The target was Pab N-terminal acetyltransferase from Halorhabdus.

Target sequence: MARPAVEIRDVRAADEPALRAIQRDVIDEPSPQLLGAATEGLAITRVAVDDQPVGYGFALVGDDTAYVPELAVASAHRRRGIGTALLDSIAERAGEAGATTLRLTVHADDERAKAFYRSCGFEEIARHQQYFATGSGVGIDLAKPL

Starting binder sequence: SLKKKYQKLLIELFKWKEKRKNFLENPEALIEFKKKIEEKVKKFKEKGESSKLIKALEDIYKRFIKFL

Predicted complex (target, then binder):
Amino acid sequence: MARPAVEIRDVRAADEPALRAIQRDVIDEPSPQLLGAATEGLAITRVAVDDQPVGYGFALVGDDTAYVPELAVASAHRRRGIGTALLDSIAERAGEAGATTLRLTVHADDERAKAFYRSCGFEEIARHQQYFATGSGVGIDLAKPL
Amino acid sequence: SLKKKYQKLLIELFKWKEKRKNFLENPEALIEFKKKIEEKVKKFKEKGESSKLIKALEDIYKRFIKFL
Repeated sequence: MARPAVEIRDVRAADEPALRAIQRDVIDEPSPQLLGAATEGLAITRVAVDDQPVGYGFALVGDDTAYVPELAVASAHRRRGIGTALLDSIAERAGEAGATTLRLTVHADDERAKAFYRSCGFEEIARHQQYFATGSGVGIDLAKPL
Repeated sequence: SLKKKYQKLLIELFKWKEKRKNFLENPEALIEFKKKIEEKVKKFKEKGESSKLIKALEDIYKRFIKFL
């Protein structure tokens, strides 16, 4: 019988070096300064821990929309439901903060990410040309009701 | 709160990427947007906000401008 080995918790400032290592490994267009601000309370920031941090995500909360700039799981720990657990936790916290919609943007070329977010209840609401610097450049704007 | 205002401004910056094509095709719109963002950043700096939050905002702004 499998047991959950991963805890989802609030970020701690001491997590930043571990989270930056994950960011460097898996985020295509990283923002280290934004991650640093998130670890100090700018955003709703959740960390997945399996003895040590193995994933994170954070959301910026506006009036009725929350936006997720980064959601990352260390490559060695993918396909364990960690991304789903992080996203569910962020969605719950964003809803508690007053958001009614959770939004993010993925590469149109990234079939894995599109399938993942679709399975989490996101739907495409727009496409944006020249959104990214690589690939086709097309960003798919995804939204999930909260 | 001031954190909420920072979050809203960052969301606005992420949203401008949705209109990047329009900015490339309409330089006057881009100039106006740049002025609005820079004015808001100046106001946040005048309020004595944490340098880490200011650096995060400036980093995101610079990255978005880089693609123009």

All structures and binding effects described here were predicted by computer, and none was measured.

The first mutant combined Leu10Lys and Lys17Arg in binder helix 1 with Leu53Gln in helix 3. Leu10 had rested on the target's Leu60, and Leu53 on its Ala37 and Leu42, while Lys17 formed a salt bridge with target Glu29 and lay against Tyr131. The result was a large predicted loss, so the starting design remained the parent. The mutant could not be placed reliably. Burying lysine's charge against a leucine was a plausible cause, though untested alone.

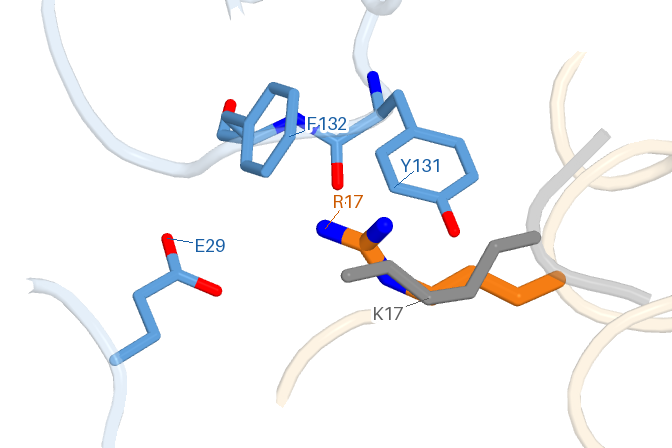
Lys17Arg laid onto the parent's pose near target Glu29, Tyr131 and Phe132, with the old side chain gray, the new one orange and target residues blue. Only one of the repeated predictions is pictured each time, with dashes for its possible hydrogen bonds; the text follows the consensus of the predictions, so the two can differ.

Lys4Tyr and Lys8Ser in helix 1 came with Ala56Phe in helix 3. Lys4 had hydrogen-bonded to the backbone of target Gly62, Lys8 had paired with target Asp63, and Ala56 had touched target Gln33 and Leu34. The mutant ranked about level with the parent, which was kept. In a shifted pose, Tyr4 met the target's Val61 and Ala97, Phe56 met its Glu40, and Ser8 had no lasting partner. New packing may have offset the lost polar bonds.

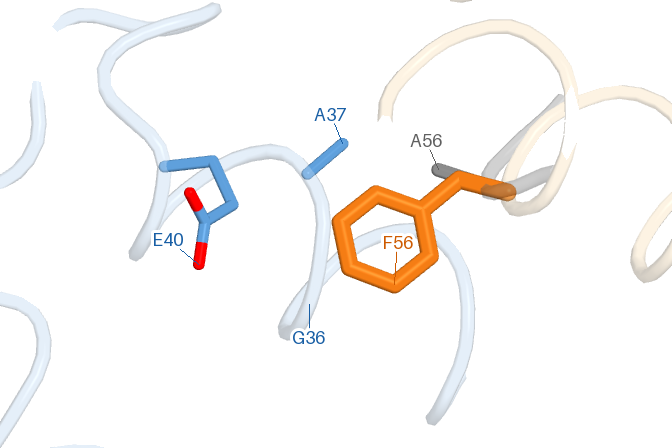
Ala56Phe near target Gly36, Ala37 and Glu40, with the old binder laid onto the new pose.

Next came Leu24Phe, Leu53Gly and Lys55Arg. Leu24, in helix 1, had only grazed target Gln130; in helix 3, Leu53 had covered target Ala37 and Leu42, and Lys55 had leaned on target Gln33. This set was predicted to destabilize the complex severely and was dropped. No dependable pose emerged. Glycine was the likeliest culprit, since it leaves a hydrophobic surface uncovered and weakens helices.

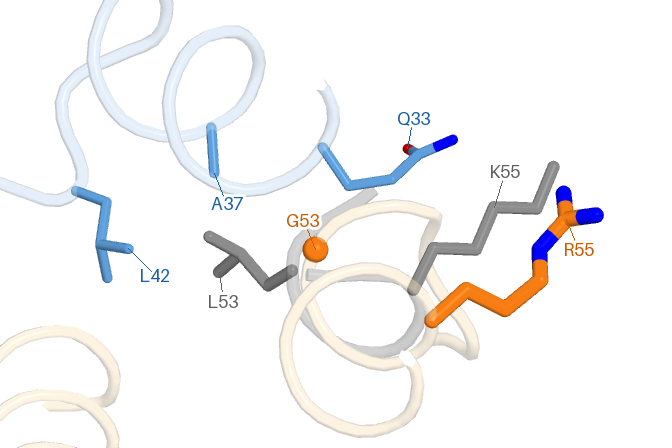
Leu53Gly and Lys55Arg laid onto the parent's pose by target Gln33, Ala37 and Leu42.

Lys17Trp, Glu18Thr and Arg20Leu changed a polar stretch of helix 1. Lys17 had paired with target Glu29, and Arg20 had bonded to the backbone of target Gln130. Glu18 had formed a salt bridge with the target's Arg103 and touched its His128, but also sat near its negatively charged Asp141. The mutant ranked far worse and was discarded. Its placement was uncertain, perhaps because the charged partners for this region were all removed together.

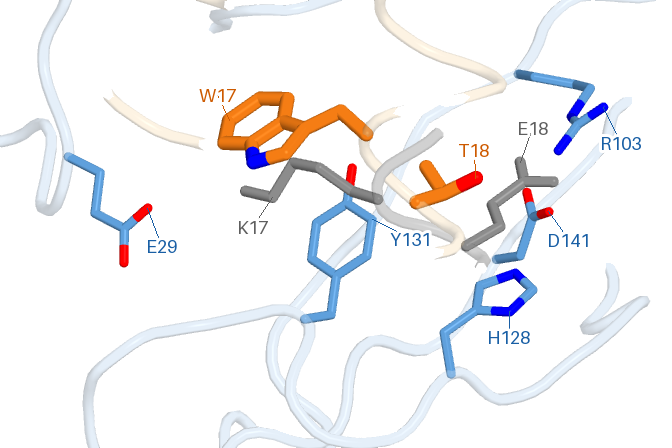
Lys17Trp and Glu18Thr laid onto the parent's pose among target Glu29, Arg103, His128, Tyr131 and Asp141.

Another helix 1 mutant carried Lys3Arg, Glu18Arg and Arg20His. Lys3 had bonded to the backbone of target Gly41, while Glu18 and Arg20 had engaged target Arg103 and Gln130, respectively. A predicted loss followed, leaving the parent unchanged. Without a trustworthy pose the cause stayed open, although Arg18 would have brought positive charge toward the target's Arg103.

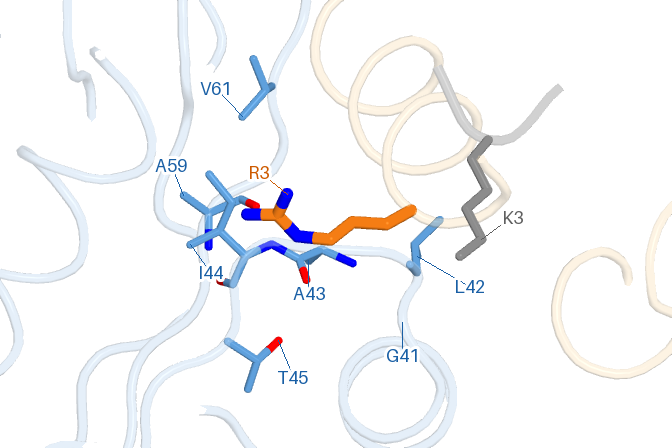
Lys3Arg laid onto the parent's pose near target Gly41, Leu42, Ala43 and Val61.

Tyr6Trp and Phe14Tyr in helix 1 were joined by Leu53Gln. Tyr6 had scarcely reached target Leu42, Phe14 had lain against target Leu34, Leu60, Tyr67 and Pro69, and Leu53 against target Ala37 and Leu42. This was a predicted gain, and the mutant became the parent. Trp6 now spread across the target's Leu34, Ala37, Leu42 and Leu60. Tyr14 kept the phenylalanine's partners except Leu60, and Gln53 kept only Leu42. The larger ring of tryptophan probably filled a hydrophobic patch that tyrosine had left open, though no mutant isolated it. Evidently Gln53 could be tolerated in this setting.

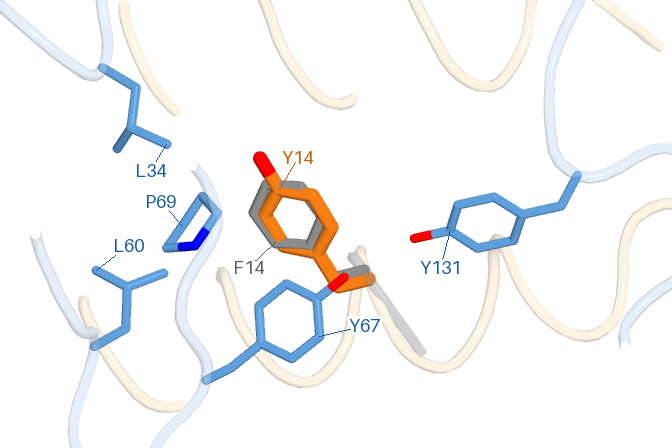
Phe14Tyr among target Leu34, Leu60, Tyr67, Pro69 and Tyr131.

The new parent received Gln7Gly and Glu18Gln in helix 1 and Ile31Lys in helix 2. Gln7 had touched target Leu60 and bonded to the backbone of Val61. Glu18 had sat among the target's Arg103, His128, Tyr131 and Asp141, and Ile31 had no regular target contact. The mutant ranked worse and was set aside. Gly7 hardly reached the target, and Lys31 stayed clear of it. Gln18 gave up the salt bridge but gained a hydrogen bond to target Asp141. Losing the side chain at position 7 seemed the most likely cost.

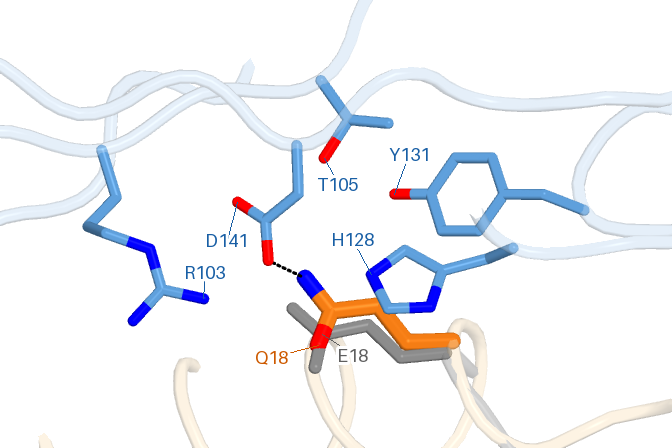
Glu18Gln beside target Arg103, His128, Tyr131 and Asp141.

Glu18Gln was then combined with Lys17Arg and Asn22Glu, all in helix 1. Glu18 had faced both Arg103 and Asp141 of the target, Lys17 had engaged its Glu29 and Tyr131, and Asn22 had no steady partner. These replacements were predicted to stabilize the complex, and all were carried forward. Arg17 kept the lysine's contacts and added a hydrogen bond to the backbone of target Tyr131. Gln18 again bonded to target Asp141, Glu22 stayed off the interface, and binder Arg20 lost its backbone bond. A neutral amide probably suited position 18 because it could donate a hydrogen bond to the aspartate that glutamate had repelled, but the credit could not be divided.

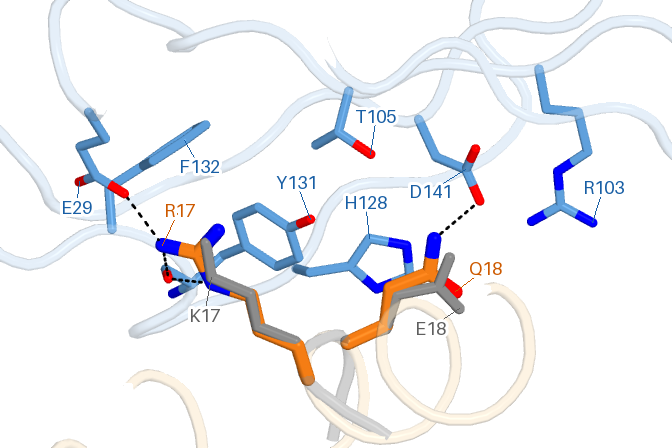
Glu18Gln and Lys17Arg with target Glu29, Arg103, His128, Tyr131 and Asp141.

The following mutant contained Gln7Asn, Glu49Ala and Gln53Met. Gln7 had met target Leu60 and the Val61 backbone, Gln53 had touched target Leu42, and Glu49, in a binder loop, had no persistent contact. It ranked better and took over as parent. Asn7 bonded to the backbones of both Leu42 and Val61 of the target while still touching Leu60, and binder Tyr14 regained Leu60. Met53 lay against target Leu42, and Ala49 remained uninvolved. The shorter amide may have fitted the backbone groups more closely, and methionine offered leucine a more hydrophobic neighbor than glutamine had.

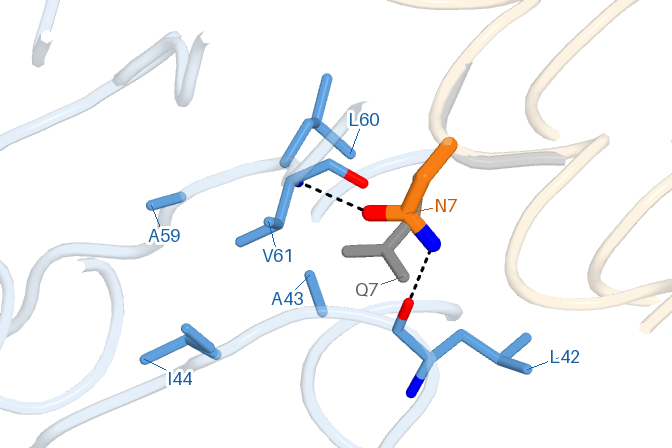
Gln7Asn near target Leu42, Leu60 and Val61.

Asn7Gly, Lys42Glu and Met53Gln were tried together. Asn7 had linked the target's Leu42 and Val61 backbones, Met53 had covered its Leu42, and binder Lys42, in helix 2, had no steady partner. The predicted loss was large, and the parent stood. Gly7 made only glancing contact, Gln53 still reached target Leu42, and Glu42 stayed off the interface. Binder Lys4, Tyr14 and Lys55 also lost contacts. Both mutants with Gly7 had now fallen behind, suggesting that this side chain helped seat helix 1.

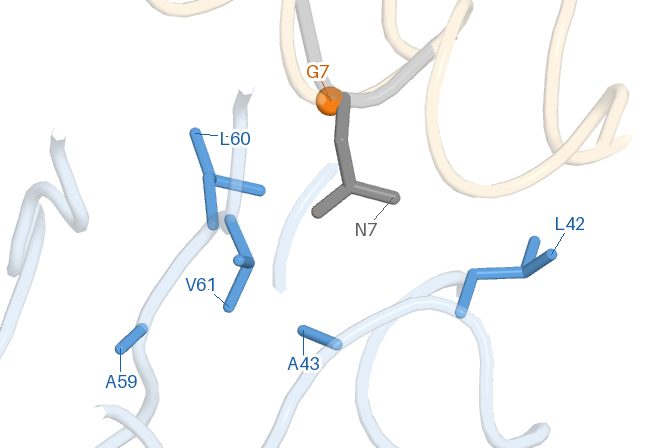
Asn7Gly near target Leu42, Leu60 and Val61.

In helix 1, Trp6Glu accompanied Asn7Phe and Arg17Tyr. Trp6 had covered target Leu34, Ala37 and Leu42, Asn7 had bonded to the target backbone, and Arg17 had held target Glu29 and Tyr131. The mutant ranked far below the parent and was abandoned. No credible pose was found. Any of the replacements could have been responsible: Glu6 put a charge by a hydrophobic patch, the Phe7 side chain could not hydrogen-bond, and Tyr17 could not form a salt bridge.

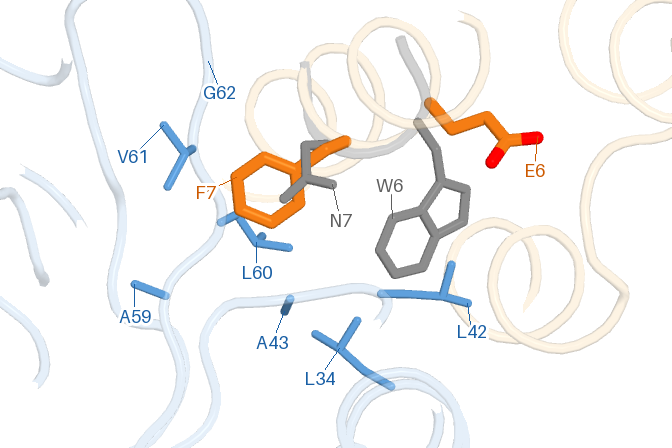
Asn7Phe and Trp6Glu laid onto the parent's pose by target Leu34, Leu42, Leu60 and Val61.

Asn7Trp and Arg17Ala were paired with Asp59Gln in helix 3. Asn7 had bonded to target Leu42 and Val61, Arg17 to target Glu29 and Tyr131, and Asp59 had rested on target Gln33. A steep predicted loss ruled this mutant out. Its docking was again unreliable. Tryptophan was probably too bulky for the asparagine's site, and alanine was too short and nonpolar to replace the arginine's bonds.

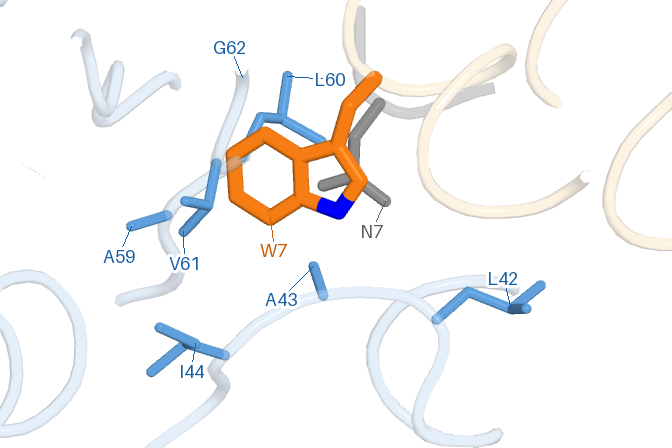
Asn7Trp laid onto the parent's pose near target Leu42, Leu60, Val61 and Gly62.

Leu10Ile and Arg17Trp came with Lys52Leu in helix 3. Leu10 had touched target Leu60, and Arg17 target Glu29 and Tyr131. Lys52 had formed a salt bridge with the target's Glu16 and lain along its Ala37 and Glu40. The combination was predicted to destabilize the complex greatly and was not kept. The binder took a different pose, with Ile10 on target Leu34 and Leu60, Trp17 without a steady partner, and Leu52 brushing the region around target Arg103 and His128. Removing both salt bridges may have cost the binder its orientation.

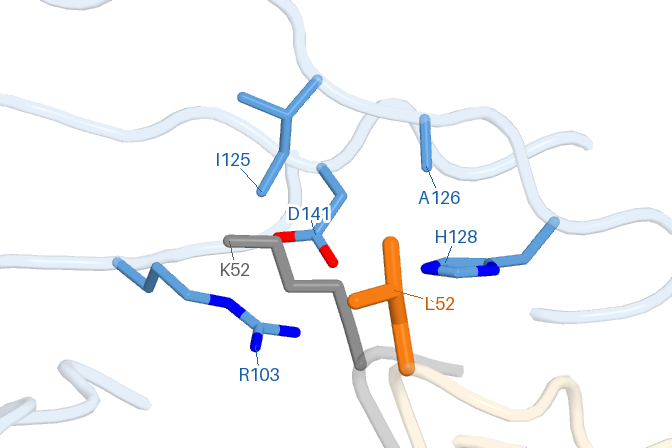
Lys52Leu near target Arg103, His128 and Asp141, with the old binder laid onto the new pose.

Asn7Tyr, Lys8Glu and Tyr14Phe all lay in helix 1. Asn7 had bonded to the target backbone, Lys8 had paired with target Asp63, and Tyr14 had sat against target Leu60, Tyr67 and Pro69. This mutant ranked far worse, so the parent was retained. The pose changed: Tyr7 moved to the target's Ser31, Leu34 and Pro69, Phe14 moved to the patch around its Ala37 and Leu42, and Glu8 had no lasting contact. Since Phe14 had fitted the original pose, the bulk at position 7 or the charge reversal near target Asp63 was a likelier cause.

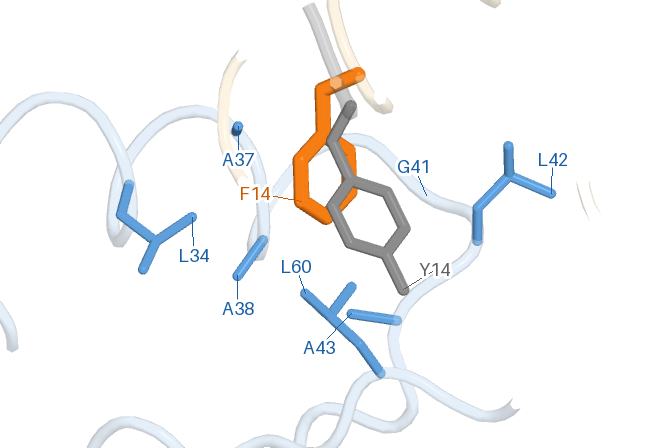
Tyr14Phe near target Leu34, Ala37, Leu42 and Leu60, with the old binder laid onto the new pose.

Gln18Glu and Met53Gln restored earlier residues, alongside Ala56Trp. Gln18 had bonded to target Asp141, Met53 had touched target Leu42, and Ala56 target Leu34. The outcome was a large predicted loss, and none was adopted. Glu18 again sat near the like charge of target Asp141, now without a salt bridge to Arg103, and Gln53 barely reached Leu42. Trp56 lay across the target's Gly36, Ala37, Glu40 and Leu42, while binder Ile11 and Tyr14 lost packing. Repulsion and weaker hydrophobic contact probably both contributed. Bulk at position 56 was a less certain cause, because phenylalanine had been accommodated earlier.

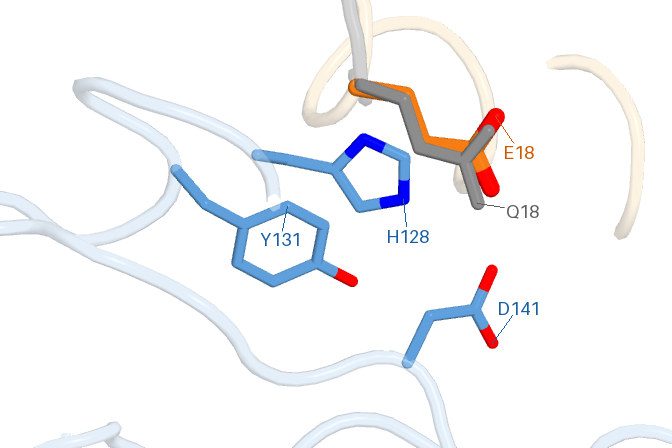
Gln18Glu beside target His128, Tyr131 and Asp141.

Lys4Glu, Lys52Ala and Lys55Arg replaced lysines in helices 1 and 3. These had engaged, respectively, the target's Gly62 backbone, its Glu16, Ala37 and Glu40, and its Gln33. The predicted effect was about neutral, and the parent stayed. Glu4 lost contact, Ala52 kept only target Ala37, and Arg55 added a hydrogen bond to target Gln33. The bonds made by Lys4 and Lys52 thus appeared dispensable, unless Arg55 compensated for them.

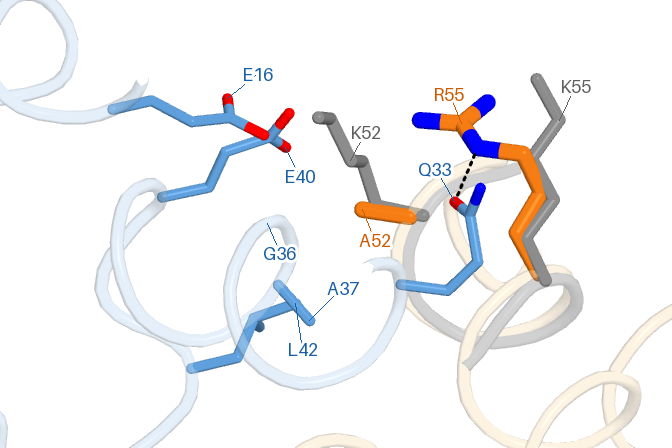
Lys52Ala and Lys55Arg near target Glu16, Gln33, Ala37 and Glu40.

Arg17Lys was combined with Lys52Asn and Ala56Ser. Arg17 had bonded to target Glu29 and Tyr131, Lys52 had paired with target Glu16, and Ala56 had touched target Leu34. The ranking was essentially unchanged, and the parent was kept. Lys17 preserved the salt bridge and packing but lost the backbone bond. Asn52 hydrogen-bonded to target Glu40, and Ser56 fitted against target Gln33 and Leu34. This suggested that positive charge at position 17 mattered more than arginine's extra bond.

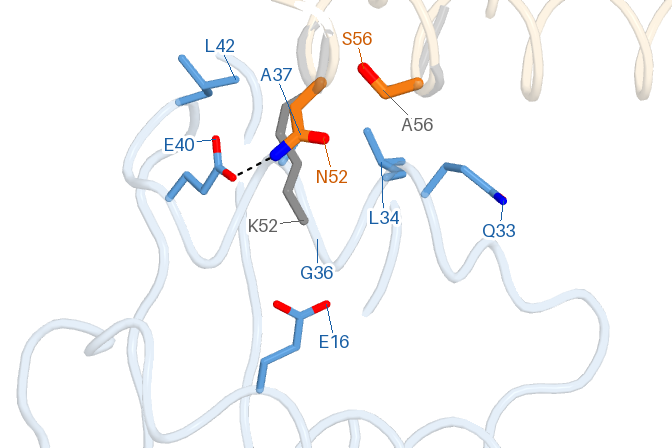
Lys52Asn and Ala56Ser near target Glu16, Gln33, Leu34 and Glu40.

The best design was therefore the parent established by Gln7Asn, Glu49Ala and Gln53Met. It ranked far better than the start and had a confidently predicted interface. Relative to the start, it carried Tyr6Trp, Gln7Asn, Phe14Tyr, Lys17Arg, Glu18Gln, Asn22Glu, Glu49Ala and Leu53Met.

Final binder sequence: SLKKKWNKLLIELYKWRQKRKEFLENPEALIEFKKKIEEKVKKFKEKGASSKMIKALEDIYKRFIKFL

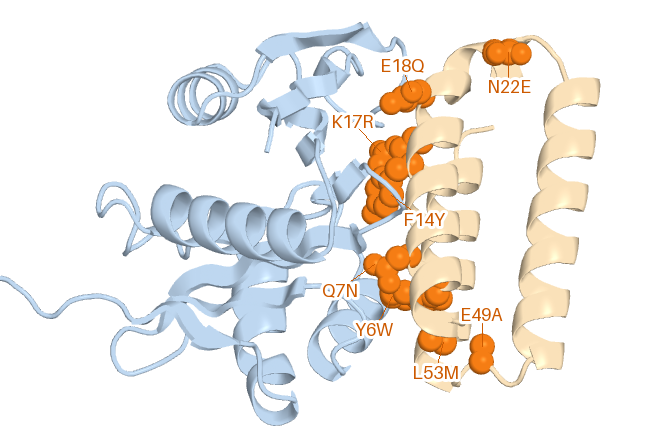
The final complex, with the target pale blue, the binder pale orange and side chains that differ from the start as orange spheres.

Although replacements were never tested singly, the predictions favored a hydrophobic center flanked by well-matched polar groups. In the center, binder Trp6 covered the target's Leu34, Ala37 and Leu42, supported by methionine at position 53. Binder Leu10, Ile11 and an aromatic ring at 14 covered target Leu60 and its surroundings. Position 7 favored a small amide that could bond to the target's Leu42 and Val61 backbones. Position 17 favored arginine or lysine for target Glu29, and position 18 a neutral amide for target Asp141. Binder positions 4, 52, 55 and 56 appeared more forgiving.

The predictions argued against glycine or aromatic rings at binder position 7, charges at 6 or 10, glycine at 53, an uncharged residue at 17, and a return to glutamate at 18.